User: The target is an N-acetyltransferase from Bacillales.

Target sequence: MELKIASNVYGHQTVSFFNSYLRRDNDAIYSFEFFCPDGVKAAIGRKQILLALDNQRIVGALRFYKKKSGVISLYQFAIDEAYRKQNLLVAMLEMIKVSSVESLCPINSTFNDYYRKSGWSLSGQFKNLNRWTYG

Starting binder: DREENLLHYAPMVMVMLANMNPKKQPKKYKELAKTAIEIIKELMPLMEDKESADYKLLERALKQYQKEVQ

Folding the sequences together gives this model.
């Protein structure tokens, strides 16, 4: 298993990987998807995508934004179904984390239970979204 | 900083909307789309480069979400 910041050679594979989770429900962990291929290419150019590779196959991906404070905003992530519940997301978060990682989740989403059970802390609320912090 | 938060919260909410099926959850979709509209409207006046790809993406998203909540 290799964790690396995506380069342009992975552009099409990254788009395909995120698109494979289209029509997931609105829960934050499994429902994130990048809906614009140009946006994925731009994020790769900005070094904002971390990949998990198993023998050069993408099995996990995170898209993130590094705030000036060092806090990482997690925009989008997907983990291959066969690699879930193996702490892969935790390993990927630890690789990008400087101080902490934050994510948003609609207040009425069932995936708030995942954040609560997975070591994230409820750190605030913005409009109708819960803010969860890892780290 | 409020501007920095808006800058990254907008794409977060847009990704959430892209992963929803509006036919299965029309009320939740519209509610979240209204939140996206609020964030984008607050963010766009603060952006200095109105010719950027990011600004143009937000413009298109705003128009689309406004249609969807009508």
């Amino acid at each position: 298993m290799e964790l690396k910041i995506a380069s342009n050679v992975y552009g099409h594979q990254t788009v395909s990987f995120f698109n494979s989770y289209l029509r997931r429900d609105n829960d934050a962990i499994y429902s994130f998807e990048f809906f614009c291929p140009d946006g994925v290419k731009a994020a790769i150019g900005r070094k904002q995508i971390l990949l998990a590779l198993d023998n050069q196959r993408i099995v996990g991906a995170l898209r993130f934004y590094k705030k000036k404070s060092g806090v990482i905003s997690l925009y989008q992530f997907a983990i291959d179904e066969a690699y879930r519940k193996q702490n892969l997301l935790v390993a990927m978060l630890e690789m990008i984390k400087v101080s902490s990682v934050e994510s948003l989740c609609p207040i009425n989403s069932t995936f708030n239970d995942y954040y609560r059970k997975s070591g994230w802390s409820l750190s605030g609320q913005f409009k109708n979204l819960n803010r969860w912090t890892y780290g | 900083d409020r501007e920095e938060n808006l800058l990254h919260y907008a794409p977060m909410v847009m990704v959430m909307l892209a992963n929803m099926n509006p036919k299965k959850q029309p009320k939740k979709y519209k509610e979240l789309a209204k939140t996206a509209i609020e964030i984008i409207k607050e963010l766009m006046p603060l952006m200095e480069d109105k010719e950027s790809a990011d600004y143009k993406l937000l413009e298109r998203a705003l128009k689309q979400y406004q249609k969807e909540v009508q």

Model: All structures and binding effects discussed here are predicted by computation, and none is measured.

User: What does V15I do?

Model: The modelled interface improves, and this variant becomes the parent sequence. In binder helix 1, Val15 touches only target Gln76, whereas isoleucine also reaches target Phe34, Phe35 and Tyr75. Its extra carbon probably fills space beside these aromatic rings, burying more nonpolar surface.

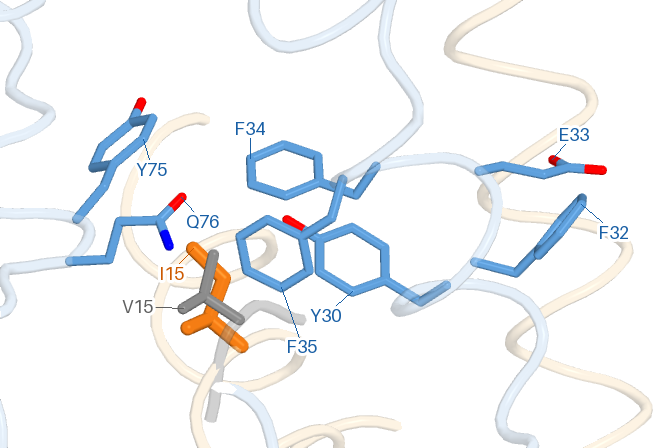
V15I near target Phe34, Phe35, Tyr75 and Gln76, with the old side chain gray, the new one orange and target residues blue. The close-ups each come from a single predicted structure, whose polar contacts are dashed; the discussion ignores those that don't recur across predictions.

User: What about M14Y, next door?

Model: Predicted affinity falls, so Met14 stays. The methionine has no consistent partner, and tyrosine finds target Cys36. Binder Leu6 also gains target Phe126, but binder Ile15 loses target Phe35, and binder Asn21 loses its hydrogen bond to target Asp25. Accommodating the rigid ring may shift the binder unfavorably.

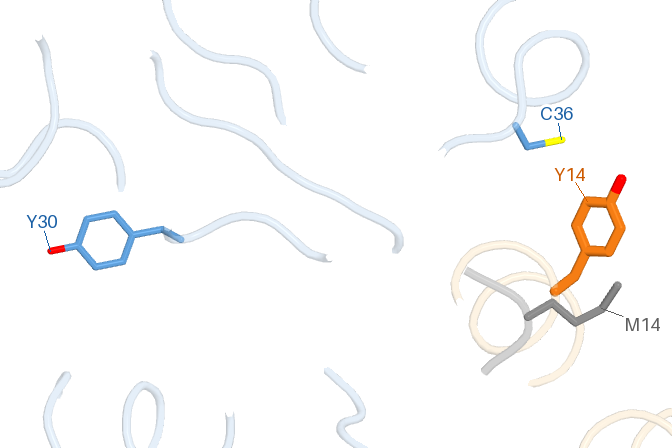
M14Y beside target Tyr30 and Cys36.

User: How does E4W fare?

Model: It is far inferior by the score and is dropped. Glu4, early in binder helix 1, rests against target Lys67 and hydrogen-bonds to the backbone of target Lys68. Tryptophan removes a carboxylate suited to that positive patch, a plausible cause, although the variant cannot be placed reliably enough to read new contacts.

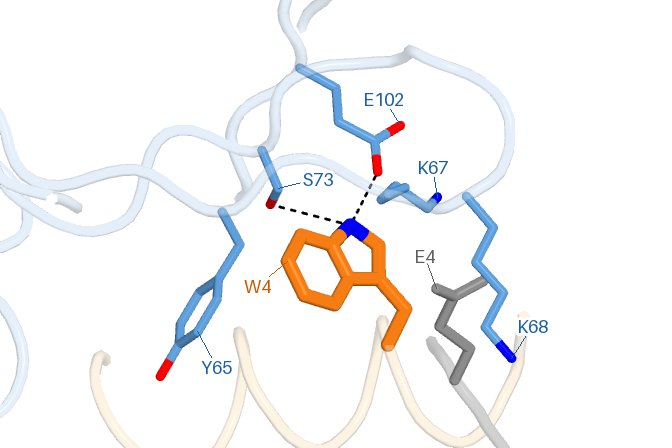
E4W with target Tyr65, Lys67 and Lys68.

User: And P22Q?

Model: The modelled interface deteriorates sharply, so proline is kept. Pro22 sits in a binder loop and only grazes target Asn26, and the glutamine variant has no dependable binding arrangement. Contacts do not explain the loss; perhaps proline's rigidity holds the loop in shape.

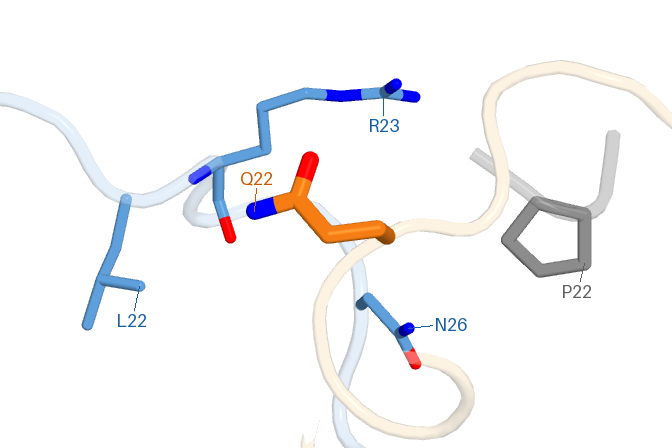
P22Q, overlaid on the parent sequence's pose, near target Leu22, Arg23 and Asn26.

User: What happens with P11K?

Model: Predicted affinity rises, and Lys11 joins the parent sequence. Both side chains lie against target Phe34 and Tyr75. Elsewhere, binder Leu6 gains target Phe126, binder Met12 trades target Ser103 for Ser73, and binder Asn21 loses its hydrogen bond to target Asp25. This proline lies within helix 1, so replacing it may allow a more regular helix while lysine's hydrocarbon stem preserves the packing.

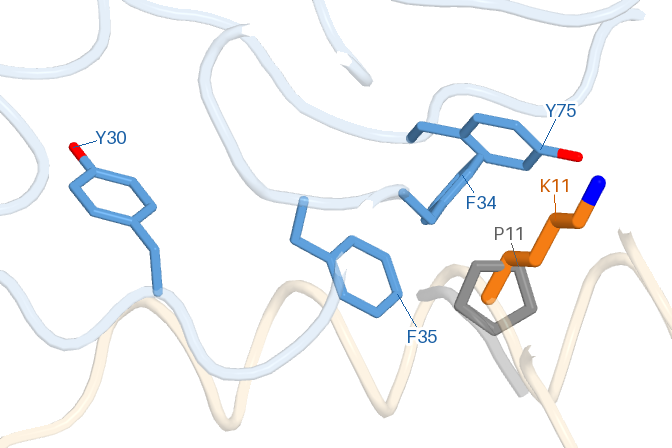
P11K beside target Phe34 and Tyr75.

User: What does M14R give?

Model: Predicted affinity is about level, and the change is not adopted. Binder Met14 now brushes target Phe35, while arginine forms a salt bridge with target Glu33 and meets Phe34. Binder Ala18 gains target Ser31, but binder Ile15 and Leu57 lose target Phe35 and Phe34, respectively, so the effects may cancel. Tyrosine costs the same Ile15 contact, so that loss alone seems not to explain its poorer result.

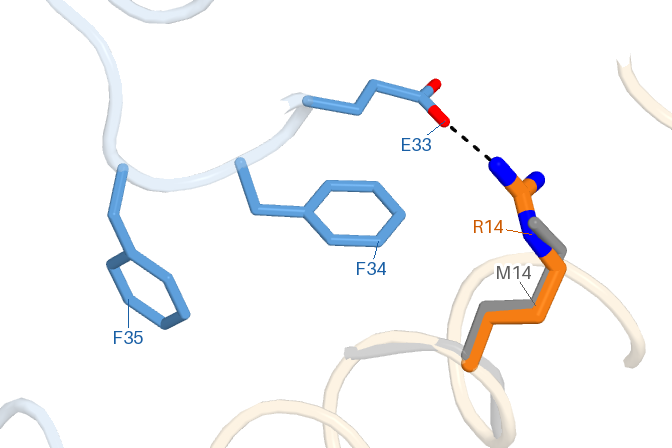
M14R with target Glu33, Phe34 and Phe35.

User: And K28L, in helix 2?

Model: The score hardly moves, so Lys28 remains. Lysine skims target Asn108, and leucine skims target Pro106. Although binder Met16 picks up target Leu129, position 28 seems too peripheral for a hydrophobic side chain to bury much surface.

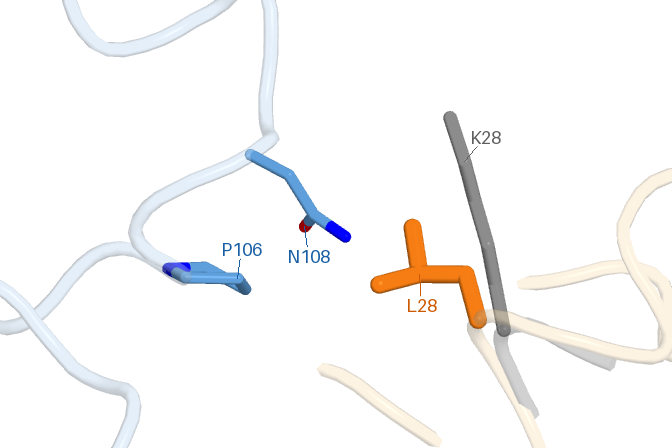
K28L near target Pro106 and Asn108.

User: How does I15L compare?

Model: The modelled interface is about as good, and Ile15 stays. Leucine meets the same target residues, Phe34, Phe35, Tyr75 and Gln76, suggesting that nonpolar size matters more here than where the side chain branches.

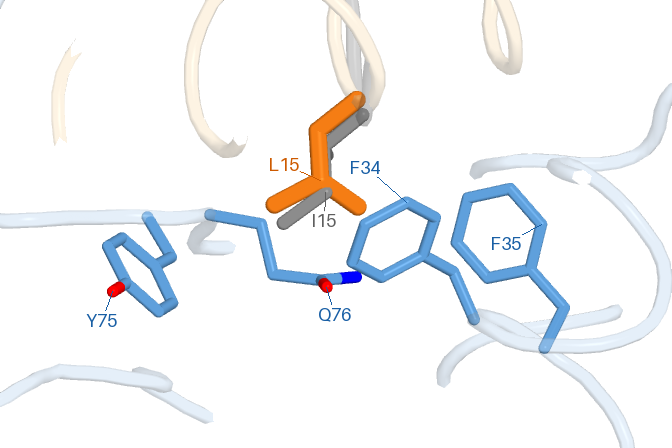
I15L among target Phe34, Phe35, Tyr75 and Gln76.

User: What is the effect of A18L?

Model: It is predicted to destabilize the complex greatly and is discarded. Ala18, in binder helix 1, sits against target Phe35; with leucine, the binder's placement becomes uncertain. The likely reading is that a methyl group fits here and a larger branched chain does not.

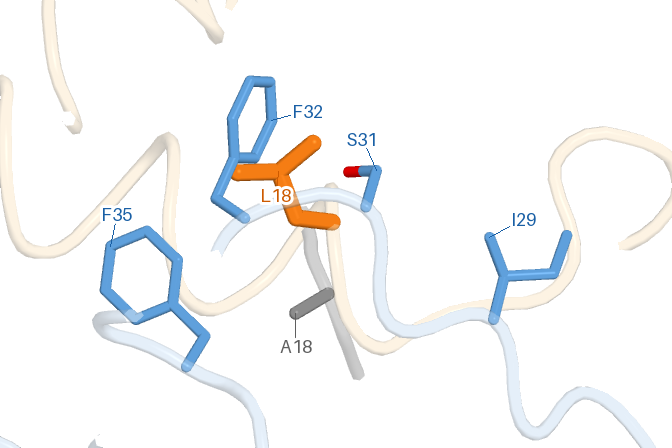
A18L, overlaid on the parent sequence's pose, near target Ile29, Ser31, Phe32 and Phe35.

User: What about I39L?

Model: This variant is inferior by the score, so Ile39 is retained. From binder helix 2, both side chains contact target Phe126 and Lys127. The contacts leave the difference unexplained, though isoleucine's shape may fit more closely.

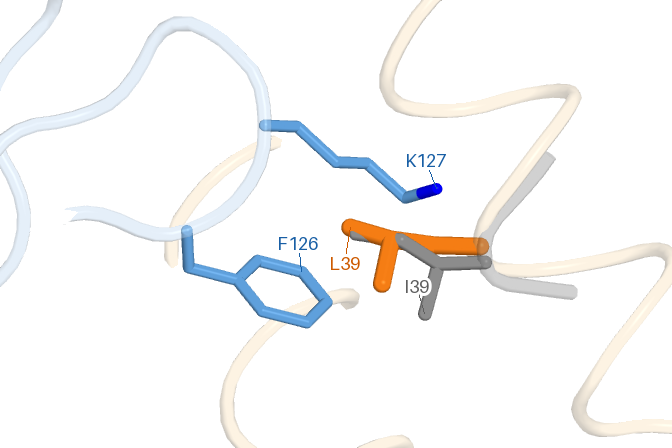
I39L beside target Phe126 and Lys127.

User: And T35F?

Model: Predicted affinity falls steeply, and threonine stays. Thr35, in binder helix 2, touches target Lys127 and Asn128 and hydrogen-bonds to the latter. Phenylalanine contacts target Phe126, Lys127 and Leu129 but gives up that bond, while binder Glu38 and Ile39 stop packing against target Lys127. The ring probably crowds a spot suited to a small polar residue.

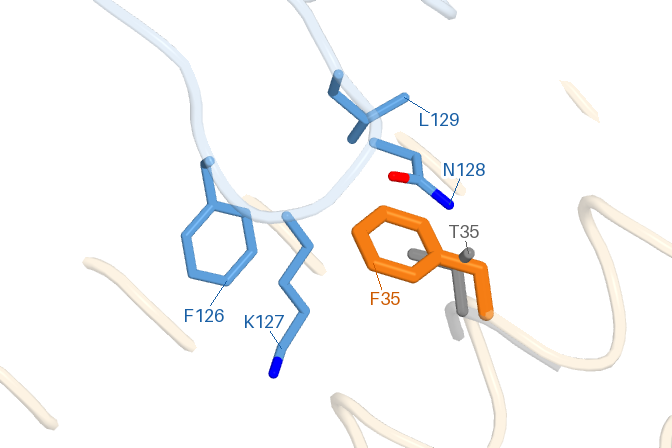
T35F with target Phe126, Lys127, Asn128 and Leu129.

User: What does E38A do?

Model: It leaves predicted affinity essentially unchanged and is not carried forward. Glu38, in binder helix 2, lies against target Lys127 and forms a salt bridge with it; alanine keeps only the packing. The bridge may be dispensable because binder Glu42 can pair with the same lysine.

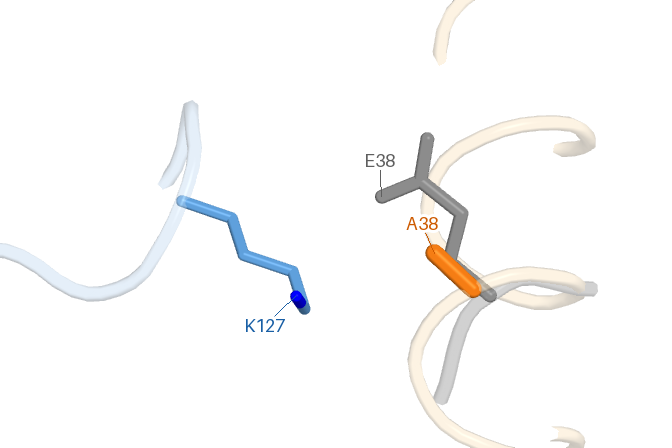
E38A beside target Lys127.

User: How does H8Q turn out?

Model: It is predicted to stabilize the complex and enters the parent sequence. His8, in binder helix 1, contacts target Tyr65, Lys67 and Tyr75, hydrogen-bonding to Tyr75. Glutamine keeps that bond but packs against target Tyr65, Lys67 and Ser73, and binder Met12 regains target Ser103. A flexible amide may settle against these strands more easily than a ring.

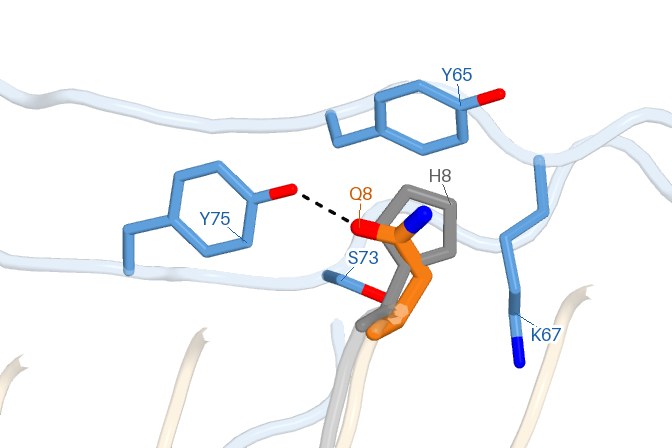
H8Q with target Tyr65, Lys67, Ser73 and Tyr75.

User: What about M20F?

Model: The two are comparable by the score, so Met20 remains. From this binder loop, either side chain makes only glancing contact with target Arg23 and Asn26, so the ring apparently finds little to cover.

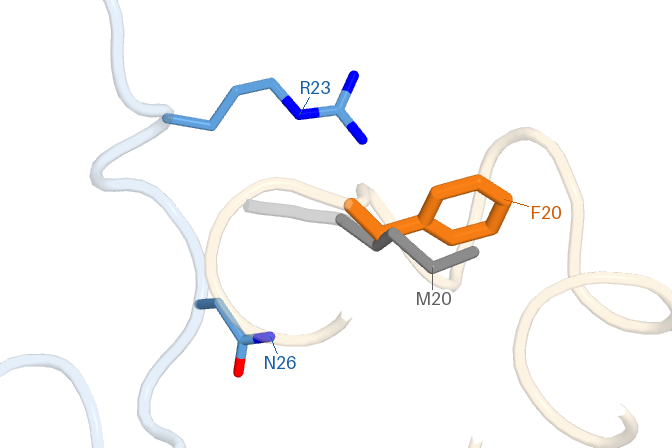
M20F near target Arg23 and Asn26.

User: And L6W?

Model: The modelled interface deteriorates greatly, and Leu6 is kept. In binder helix 1, leucine rests on target Phe126. Tryptophan also reaches target Lys127, and binder Leu57 gains target Glu33, but binder Glu38 loses its packing against that lysine. The bulky ring may disturb how helix 2 meets the target, though these contacts hardly account for so large a loss.

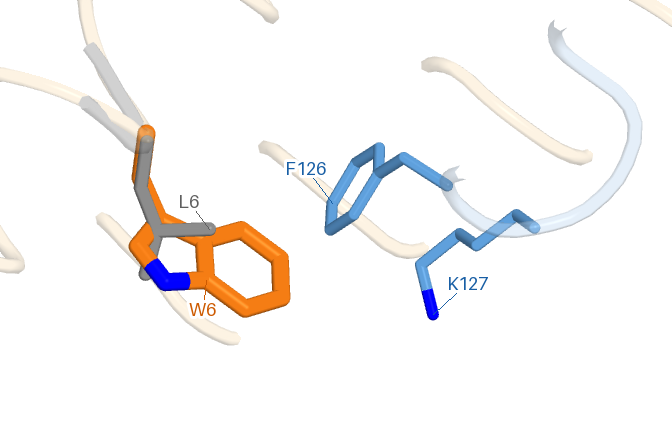
L6W beside target Phe126 and Lys127.

User: What happens with I15M?

Model: Predicted affinity holds steady, and the parent sequence keeps Ile15. Methionine preserves the contacts with target Phe34, Phe35, Tyr75 and Gln76. Like leucine, it fits the idea that this site prefers a nonpolar side chain somewhat larger than valine.

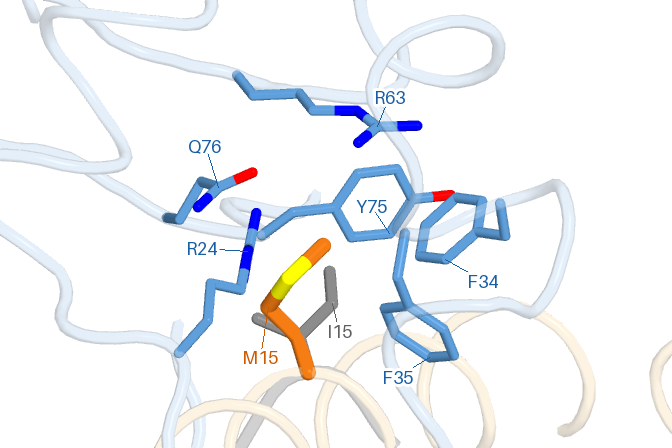
I15M among target Phe34, Phe35, Tyr75 and Gln76.

User: Which design is best overall, and what does this target want?

Model: The best carries H8Q/P11K/V15I. It is far superior to the start by the score, and its interface is predicted with confidence.

Final binder: DREENLLQYAKMVMIMLANMNPKKQPKKYKELAKTAIEIIKELMPLMEDKESADYKLLERALKQYQKEVQ

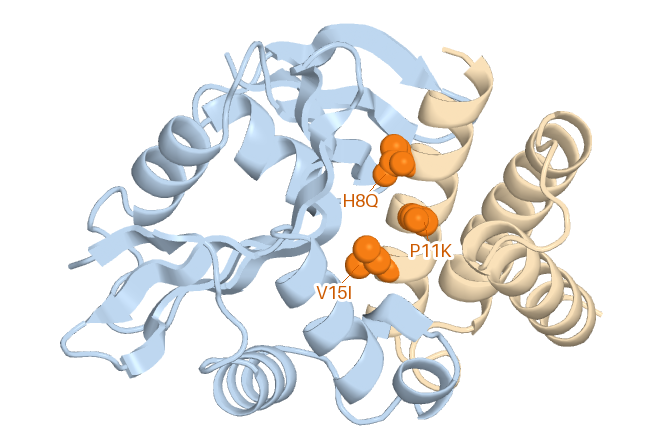
The final complex, with the target pale blue, the binder pale orange and the H8Q/P11K/V15I side chains as orange spheres.

Along binder helix 1, the predictions favor a medium nonpolar side chain at 15 for target Phe34, Phe35 and Tyr75, lysine over proline at 11, and a small residue at 18. They also favor glutamine at 8 to hydrogen-bond with target Tyr75, glutamate at 4 beside target Lys67 and Lys68, and leucine at 6 against target Phe126. Binder Tyr9, Met12 and Met16 cover target Leu104, and helix 3 covers target Phe32, though no variant tests those positions.

On helix 2, the favored residues are threonine at 35, bonded to target Asn128, and isoleucine at 39, against target Phe126 and Lys127. The changes tried at binder positions 20, 28 and 38 make little difference. The predictions argue against large aromatics at binder positions 4, 6, 14 and 35, leucine at 18 or 39, and glutamine in place of the loop proline at 22.